The target was the LexA repressor DNA-binding domain-containing protein from Massilia.

Target sequence: MNAFQHFAAQHAALHARHVLDEPARRAGRRPPSDIERKTFEHVRAHGGRTVAEIANALGVKSPELYAPLQRLKTLGHIKPNGTSGAITWRAA

Starting binder sequence: MIFPRMRRQIRRFRREGRISRREARQFRRIVRRVEREARRTGLSDEEAAMETMDAFLAVSDDVDESTFEIFARIVREAA

Structure prediction before any mutation:
């Protein structure tokens, strides 16, 4: 990982903490899981990817992302692009 | 074939009271949409299962985790 990539990853992690962790704590909701956090960071950094593409990038299988993606969508942090075909995800 | 199995599971869950009439209608719409895409593009059953879950994630709003888990189970049991 080069210095630019490291810096960008640190900023993404700080943003996810403020957007996911702090609001959940203030609302008394369960904290985000590591996979929810990483999924949000990825979708924010790389909009326009399918579940399969996100899963490949994170080194997990697609079924591991269904609940995380639903929670992020339900909380309003990500939105899908389209309703059929090659559905992709973006930060809200 | 995965689509007739998915439709059978939706009917079963509806009969058992595990999903509402509205939820069953929504799930059936998703299955029809993915089936049309699968025929057009030649999806394998595994690819069709993944696209069914992708479509459910995309169209569902304000769905609690239990409803999501039920649909995911319907799709997985059909595979």
């Amino acid at each position: 990982m080069n210095a630019f990539q490291h810096f960008a990853a640190q900023h993404a992690a700080l943003h996810a903490r403020h957007v996911l962790d702090e609001p959940a704590r203030r609302a008394g909701r369960r904290p985000p899981s590591d996979i929810e956090r990483k999924t949000f960071e990825h979708v924010r950094a790389h909009g326009g990817r399918t579940v399969a593409e996100i899963a490949n990038a994170l080194g997990v299988k697609s079924p591991e992302l269904y609940a995380p993606l639903q929670r992020l969508k339900t909380l309003g942090h990500i939105k899908p692009n389209g309703t059929s075909g090659a559905i992709t995800w973006r930060a809200a | 074939m995965i689509f007739p199995r998915m439709r059978r599971q939706i009917r079963r869950f509806r009969r058992e009271g595990r999903i509402s009439r509205r939820e069953a209608r929504q799930f059936r719409r998703i299955v029809r949409r993915v089936e049309r895409e699968a025929r057009r593009t030649g999806l394998s059953d595994e690819e069709a299962a993944m696209e069914t879950m992708d479509a459910f994630l995309a169209v569902s709003d304000d769905v609690d985790e239990s409803t999501f888990e039920i649909f995911a189970r319907i799709v997985r049991e059909a595979a």

All structures and changes in binding described here were predicted by computation, and none was checked by measurement.

The first design put L57→A into the starting binder, which served as the initial baseline. L57, in helix 3, rested against the target's Y66, L69, Q70 and W89 and made a backbone hydrogen bond to its K73. The substitution produced weaker predicted binding. The variant could not be placed reliably on the target, probably because alanine's methyl group was too small to fill the space among those residues.

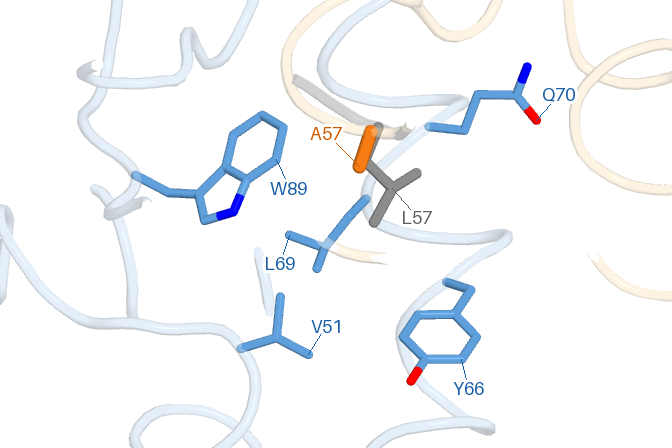
L57→A overlaid on the earlier design's pose, with the old side chain in gray, the new one in orange and target residues V51, Y66, L69, Q70 and W89 in blue. Each close-up shows one of several predicted models, with close polar atoms joined by dashes; only those that persist from model to model count as bonds in the text.

The neighboring binder residue, A58, lay against the target's P80 and I87. A58→T pushed predicted binding downward. Again no dependable pose emerged, which suggested that this nonpolar spot had little room for a branched, polar side chain.

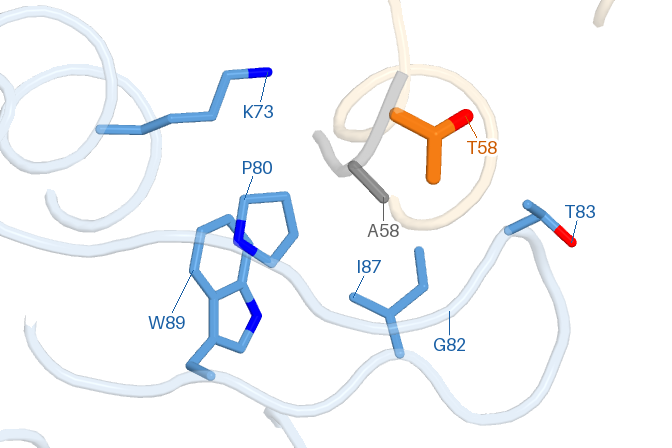
A58→T with target residues K73, P80, T83, I87 and W89.

A72→M lengthened a residue in the binder's helix 4 that had no lasting contact with the target. The predicted effect on binding was favorable, and this design became the baseline. M72 reached the target's Y66, which also gained a hydrogen bond from the binder's D54. The long, flexible methionine probably covered a part of the aromatic ring that alanine could not reach.

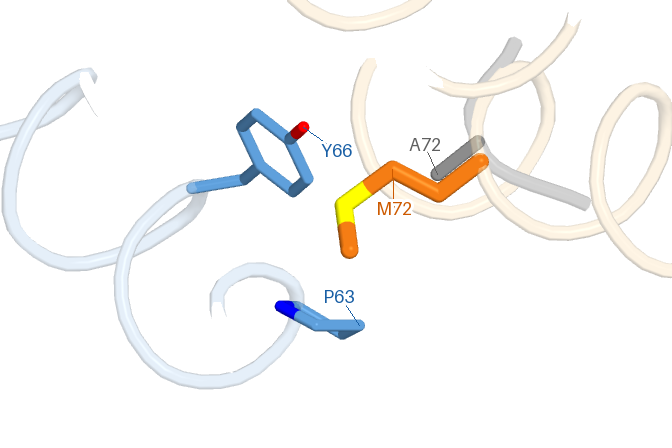
A72→M with target residues P63 and Y66.

E23→T replaced a glutamate in the binder's helix 2 that made no regular contact with the target. Against the baseline, the variant ranked lower for predicted binding. T23 also stayed off the target, so the contacts offered no explanation. Threonine is a poorer helix former than glutamate and may have unsettled the binder's fold.

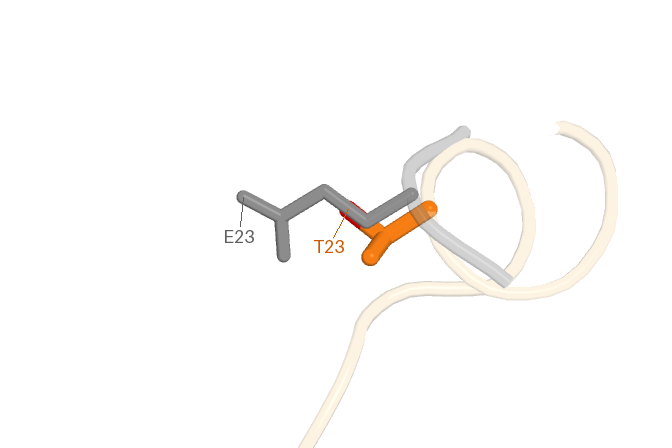
E23→T, with no target residue near enough to be drawn.

F68→V shrank a helix 4 side chain that leaned on the target's Y66 and Q70. It left predicted binding about the same and was not kept. V68 touched both residues, and the binder's M72 picked up the target's P63. However, the binder's R33 and D54 lost hydrogen bonds to the target's T83 backbone and Y66, respectively, and its E65 came near the target's like-charged E36. These shifts may have offset one another, and an aromatic ring did not appear essential here.

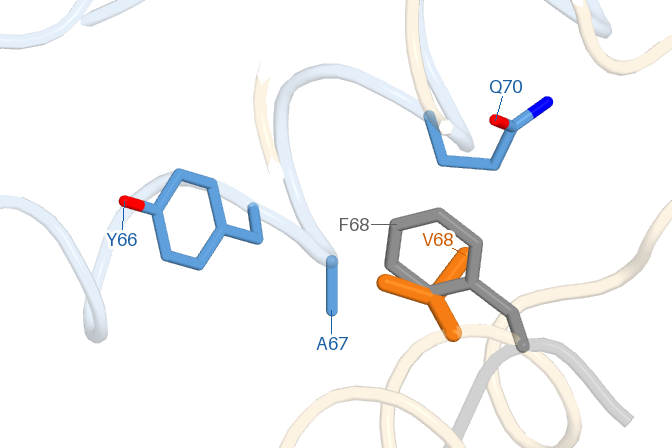
F68→V with target residues Y66, A67 and Q70.

F13→A removed a ring from the binder's helix 1, at a position with no sustained target contact. The substitution moved predicted binding upward and joined A72→M in the baseline. A13 did not engage the target either, and the only contact change was that the binder's R33 no longer rested on the target's S84. The contacts did not account for the gain, which may have come from how the binder's own helices settled together.

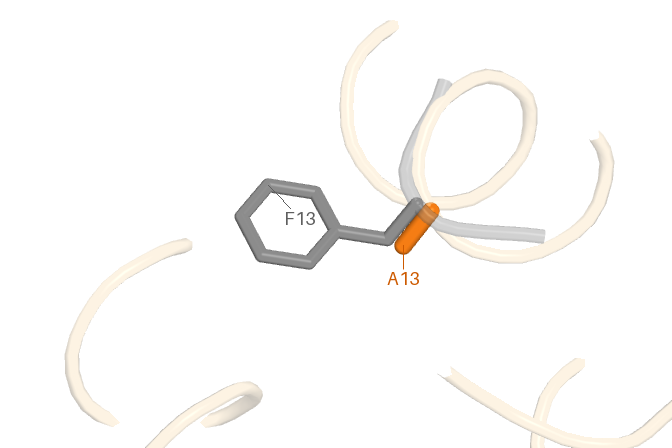
F13→A, with no target residue within drawing range.

A58→M returned to the binder alanine beside the target's P80 and I87, which in this baseline also made a backbone hydrogen bond to the target's K73. The computed effect on binding was unfavorable. M58 still touched P80 and I87 but lost that bond. The binder's V59 left the target's T83, its S60 traded a backbone hydrogen bond with K73 for one with Q70, and its D54 gained contact with I87. Together with the threonine result, this suggested that larger side chains kept the end of helix 3 from seating closely.

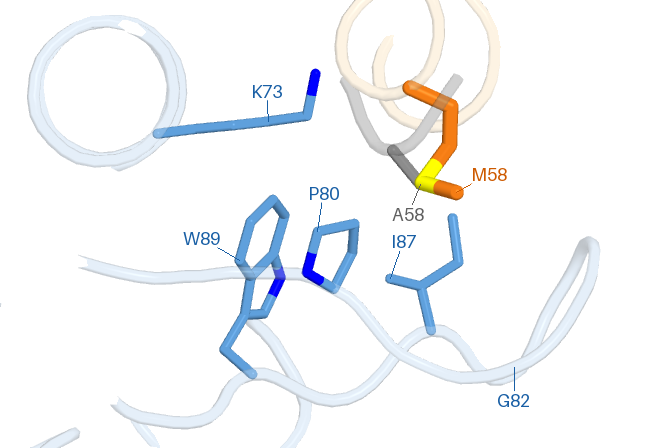
A58→M with target residues K73, P80, G82, I87 and W89.

S60→Y altered the binder's loop between helices 3 and 4, where serine made a backbone hydrogen bond to the target's K73. This design ranked far below the baseline for predicted binding. Y60 retained the bond, so the contacts did not explain the drop. A bulky ring may have been hard to fit into a turn that suited a small polar residue.

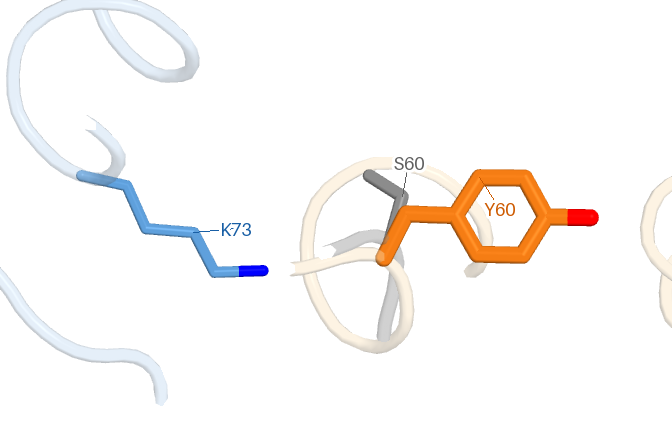
S60→Y with target residue K73.

D61→N neutralized the next loop residue, which formed a salt bridge with the target's K73. The result was essentially unaltered predicted binding, and the baseline kept its aspartate. N61 only grazed K73. The salt bridge apparently contributed little, as is common for charge pairs exposed to water.

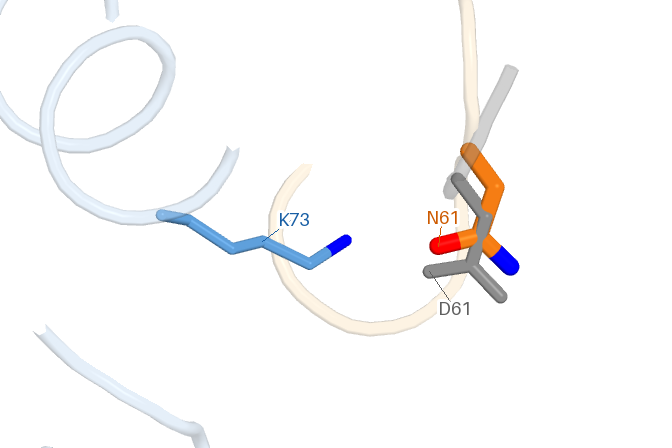
D61→N with target residue K73.

E65→K reversed a charge in the binder's helix 4. E65 just brushed the target's Q70 in this baseline, although it had formed a salt bridge with the target's R30 in the starting design. The substitution drove predicted binding sharply downward. K65 sat close to R30, and repulsion between the two positive charges was the likely cause.

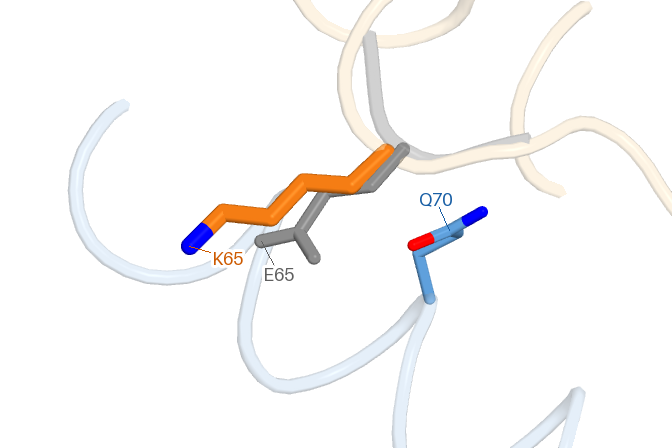
E65→K with target residue Q70.

L57→N placed an amide at the binder position where leucine met the target's Y66, L69, Q70 and W89 and made a backbone hydrogen bond to K73. The predicted effect on binding was strongly unfavorable. No trustworthy pose was obtained. Asparagine is close to leucine in size, but burying its polar group among mostly nonpolar surfaces probably cost hydrogen bonds to water that the site could not replace.

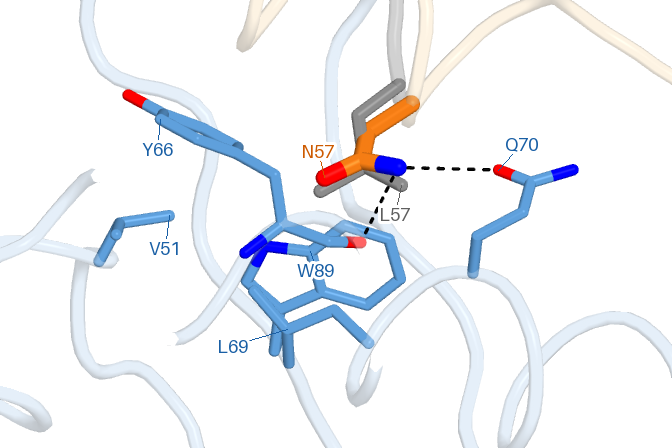
L57→N with target residues V51, Y66, L69, Q70 and W89.

L57→Q offered a longer amide in place of the same leucine and its contacts. Compared with the baseline, the variant ranked far lower for predicted binding. Its position on the target was also uncertain. The extra reach did not compensate, which supported the idea that the site needed nonpolar bulk.

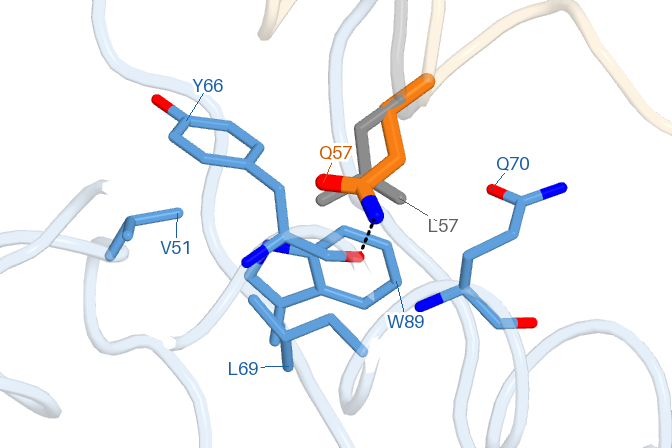
L57→Q with target residues V51, Y66, L69, Q70 and W89.

A55→Y enlarged a residue in the binder's helix 3 that only skimmed the target's T83 and I87. It produced tighter predicted binding and was added to the baseline alongside A72→M and F13→A. Y55 lay against both target residues. Its broad ring probably turned a glancing contact into useful packing, covering the isoleucine and the nonpolar part of the threonine.

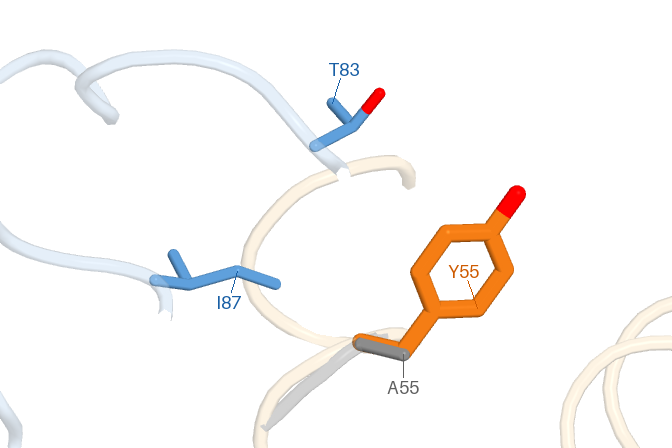
A55→Y with target residues T83 and I87.

E23→T was then applied to the updated baseline, in which the binder's E23 still had no regular target contact. The substitution nudged nothing onto the target at that position but pushed predicted binding downward, as before. Elsewhere, the target's Y66 lost both its hydrogen bond from the binder's D54 and its contact with L57. A disturbance in helix 2 may have been passed on to the binding face.

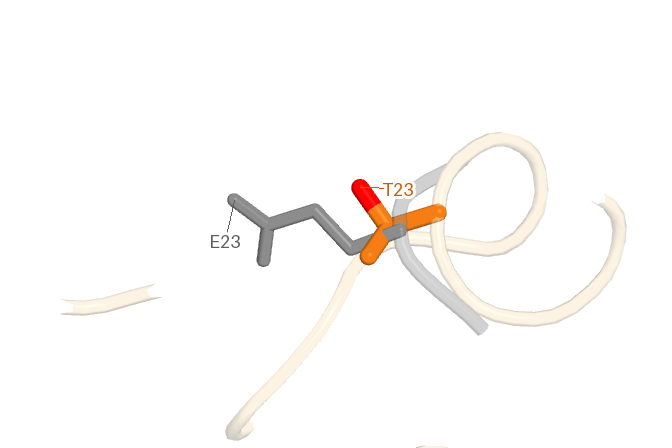
E23→T in the updated baseline, with no target residue close enough to show.

D64→T changed a binder loop residue just before helix 4 that made only marginal contact with the target's Q70. The modelled effect on binding was unfavorable. T64 touched Q70 just as lightly, while the binder's L57 lost contact with the target's Y66. Aspartate often stabilizes the start of a helix, and although threonine can do so too, the exchange may have shifted the loop and nearby packing.

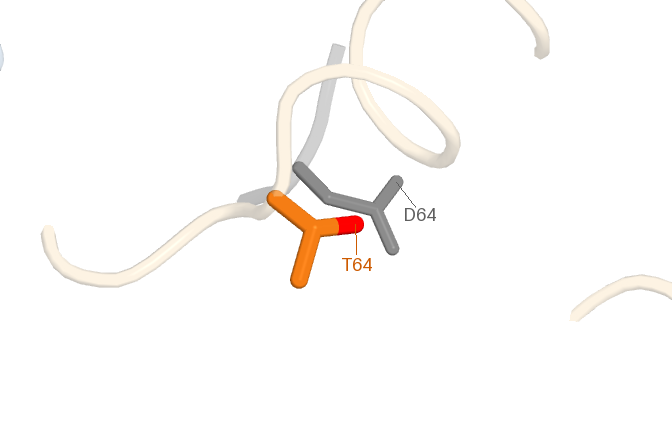
D64→T, with no target residue near enough to appear.

L57→A was also revisited in this baseline, where the leucine still contacted the target's Y66, L69, Q70, K73 and W89. The design ranked far beneath the baseline for predicted binding. This time a pose was available, and A57 made only faint contact with Y66, Q70, K73 and W89. The binder's F68 and M72 gained contacts with the target's A67 and P63, respectively, but these apparently could not make up for the gap left by leucine.

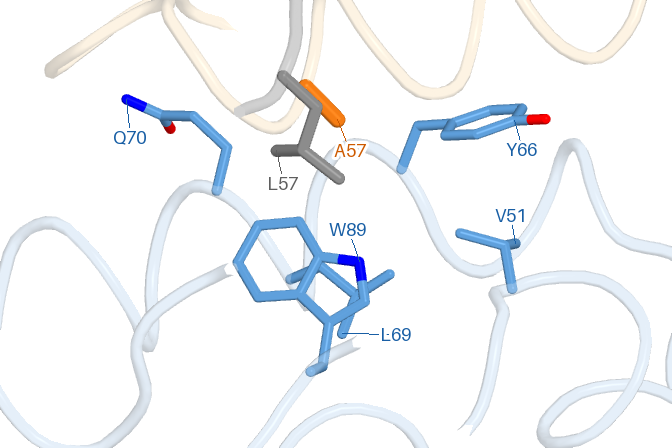
L57→A in the updated baseline, with target residues V51, Y66, L69, Q70 and W89.

E47→Q removed a charge from an early position in the binder's helix 3 that had no persistent target contact. It yielded roughly unchanged predicted binding and was not adopted. Q47 also remained clear of the target, so the charge there seemed to matter little.

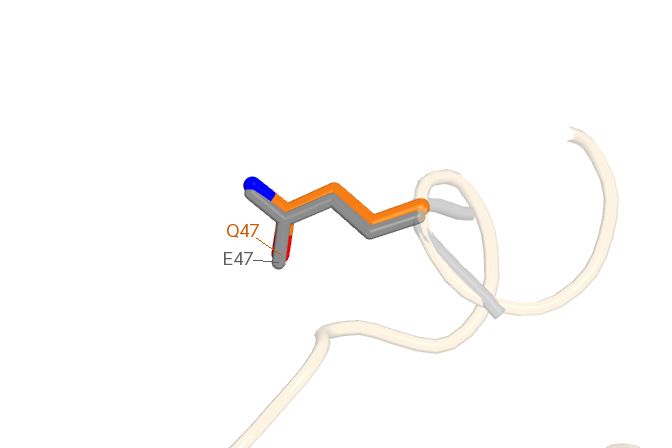
E47→Q, with no target residue in drawing range.

T41→A trimmed a residue in the binder's helix 2 that likewise had no consistent target contact. Predicted binding hardly moved, and the baseline was left as it was. A41 made no new contact, consistent with a tolerant position outside the interface.

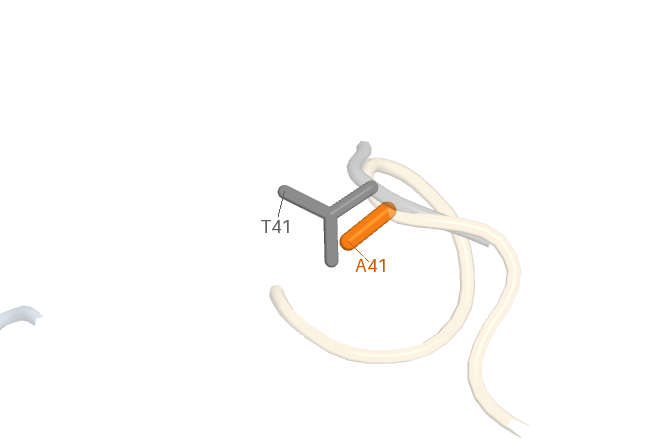
T41→A, with no target residue close enough to be drawn.

The best design overall carried F13→A, A55→Y and A72→M. It ranked far above the starting binder for predicted binding, and its interface was modelled with confidence.

Final binder sequence: MIFPRMRRQIRRARREGRISRREARQFRRIVRRVEREARRTGLSDEEAAMETMDYFLAVSDDVDESTFEIFMRIVREAA

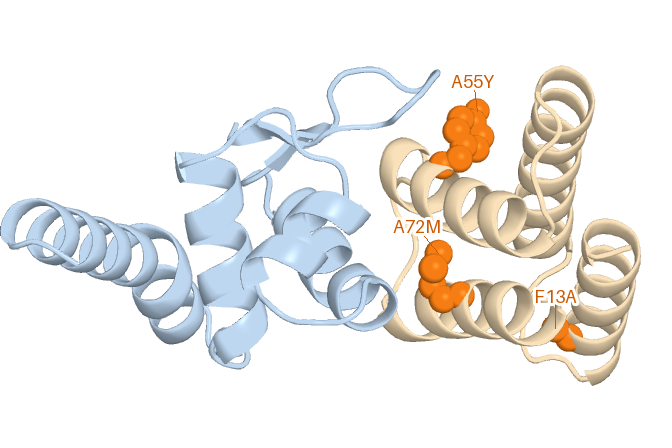
The whole final complex, with the target in pale blue, the binder in pale orange and the side chains that differ from the start as orange spheres.

The predictions favored an interface built on the binder's helix 3, the following loop and helix 4. At its center, the target's Y66, L69, Q70 and W89 called for nonpolar bulk at binder position 57, where leucine outperformed alanine and both amides. Position 58 was best left as alanine against the target's P80, I87 and W89. Larger side chains paid off where small ones had fallen short, with tyrosine at 55 over the target's T83 and I87 and methionine at 72 on its Y66. The binder's M50, M53, D54 and F68 also surrounded that tyrosine, though valine served about as well at 68.

In the loop, the predictions favored keeping the small S60 and retaining D64, while the charge at 61 was dispensable. Glutamate at 65 suited the target's R30, and a positive charge there was one to avoid. Away from the interface, alanine was preferred to phenylalanine at binder position 13 and glutamate to threonine at 23, while positions 41 and 47 tolerated the substitutions tried.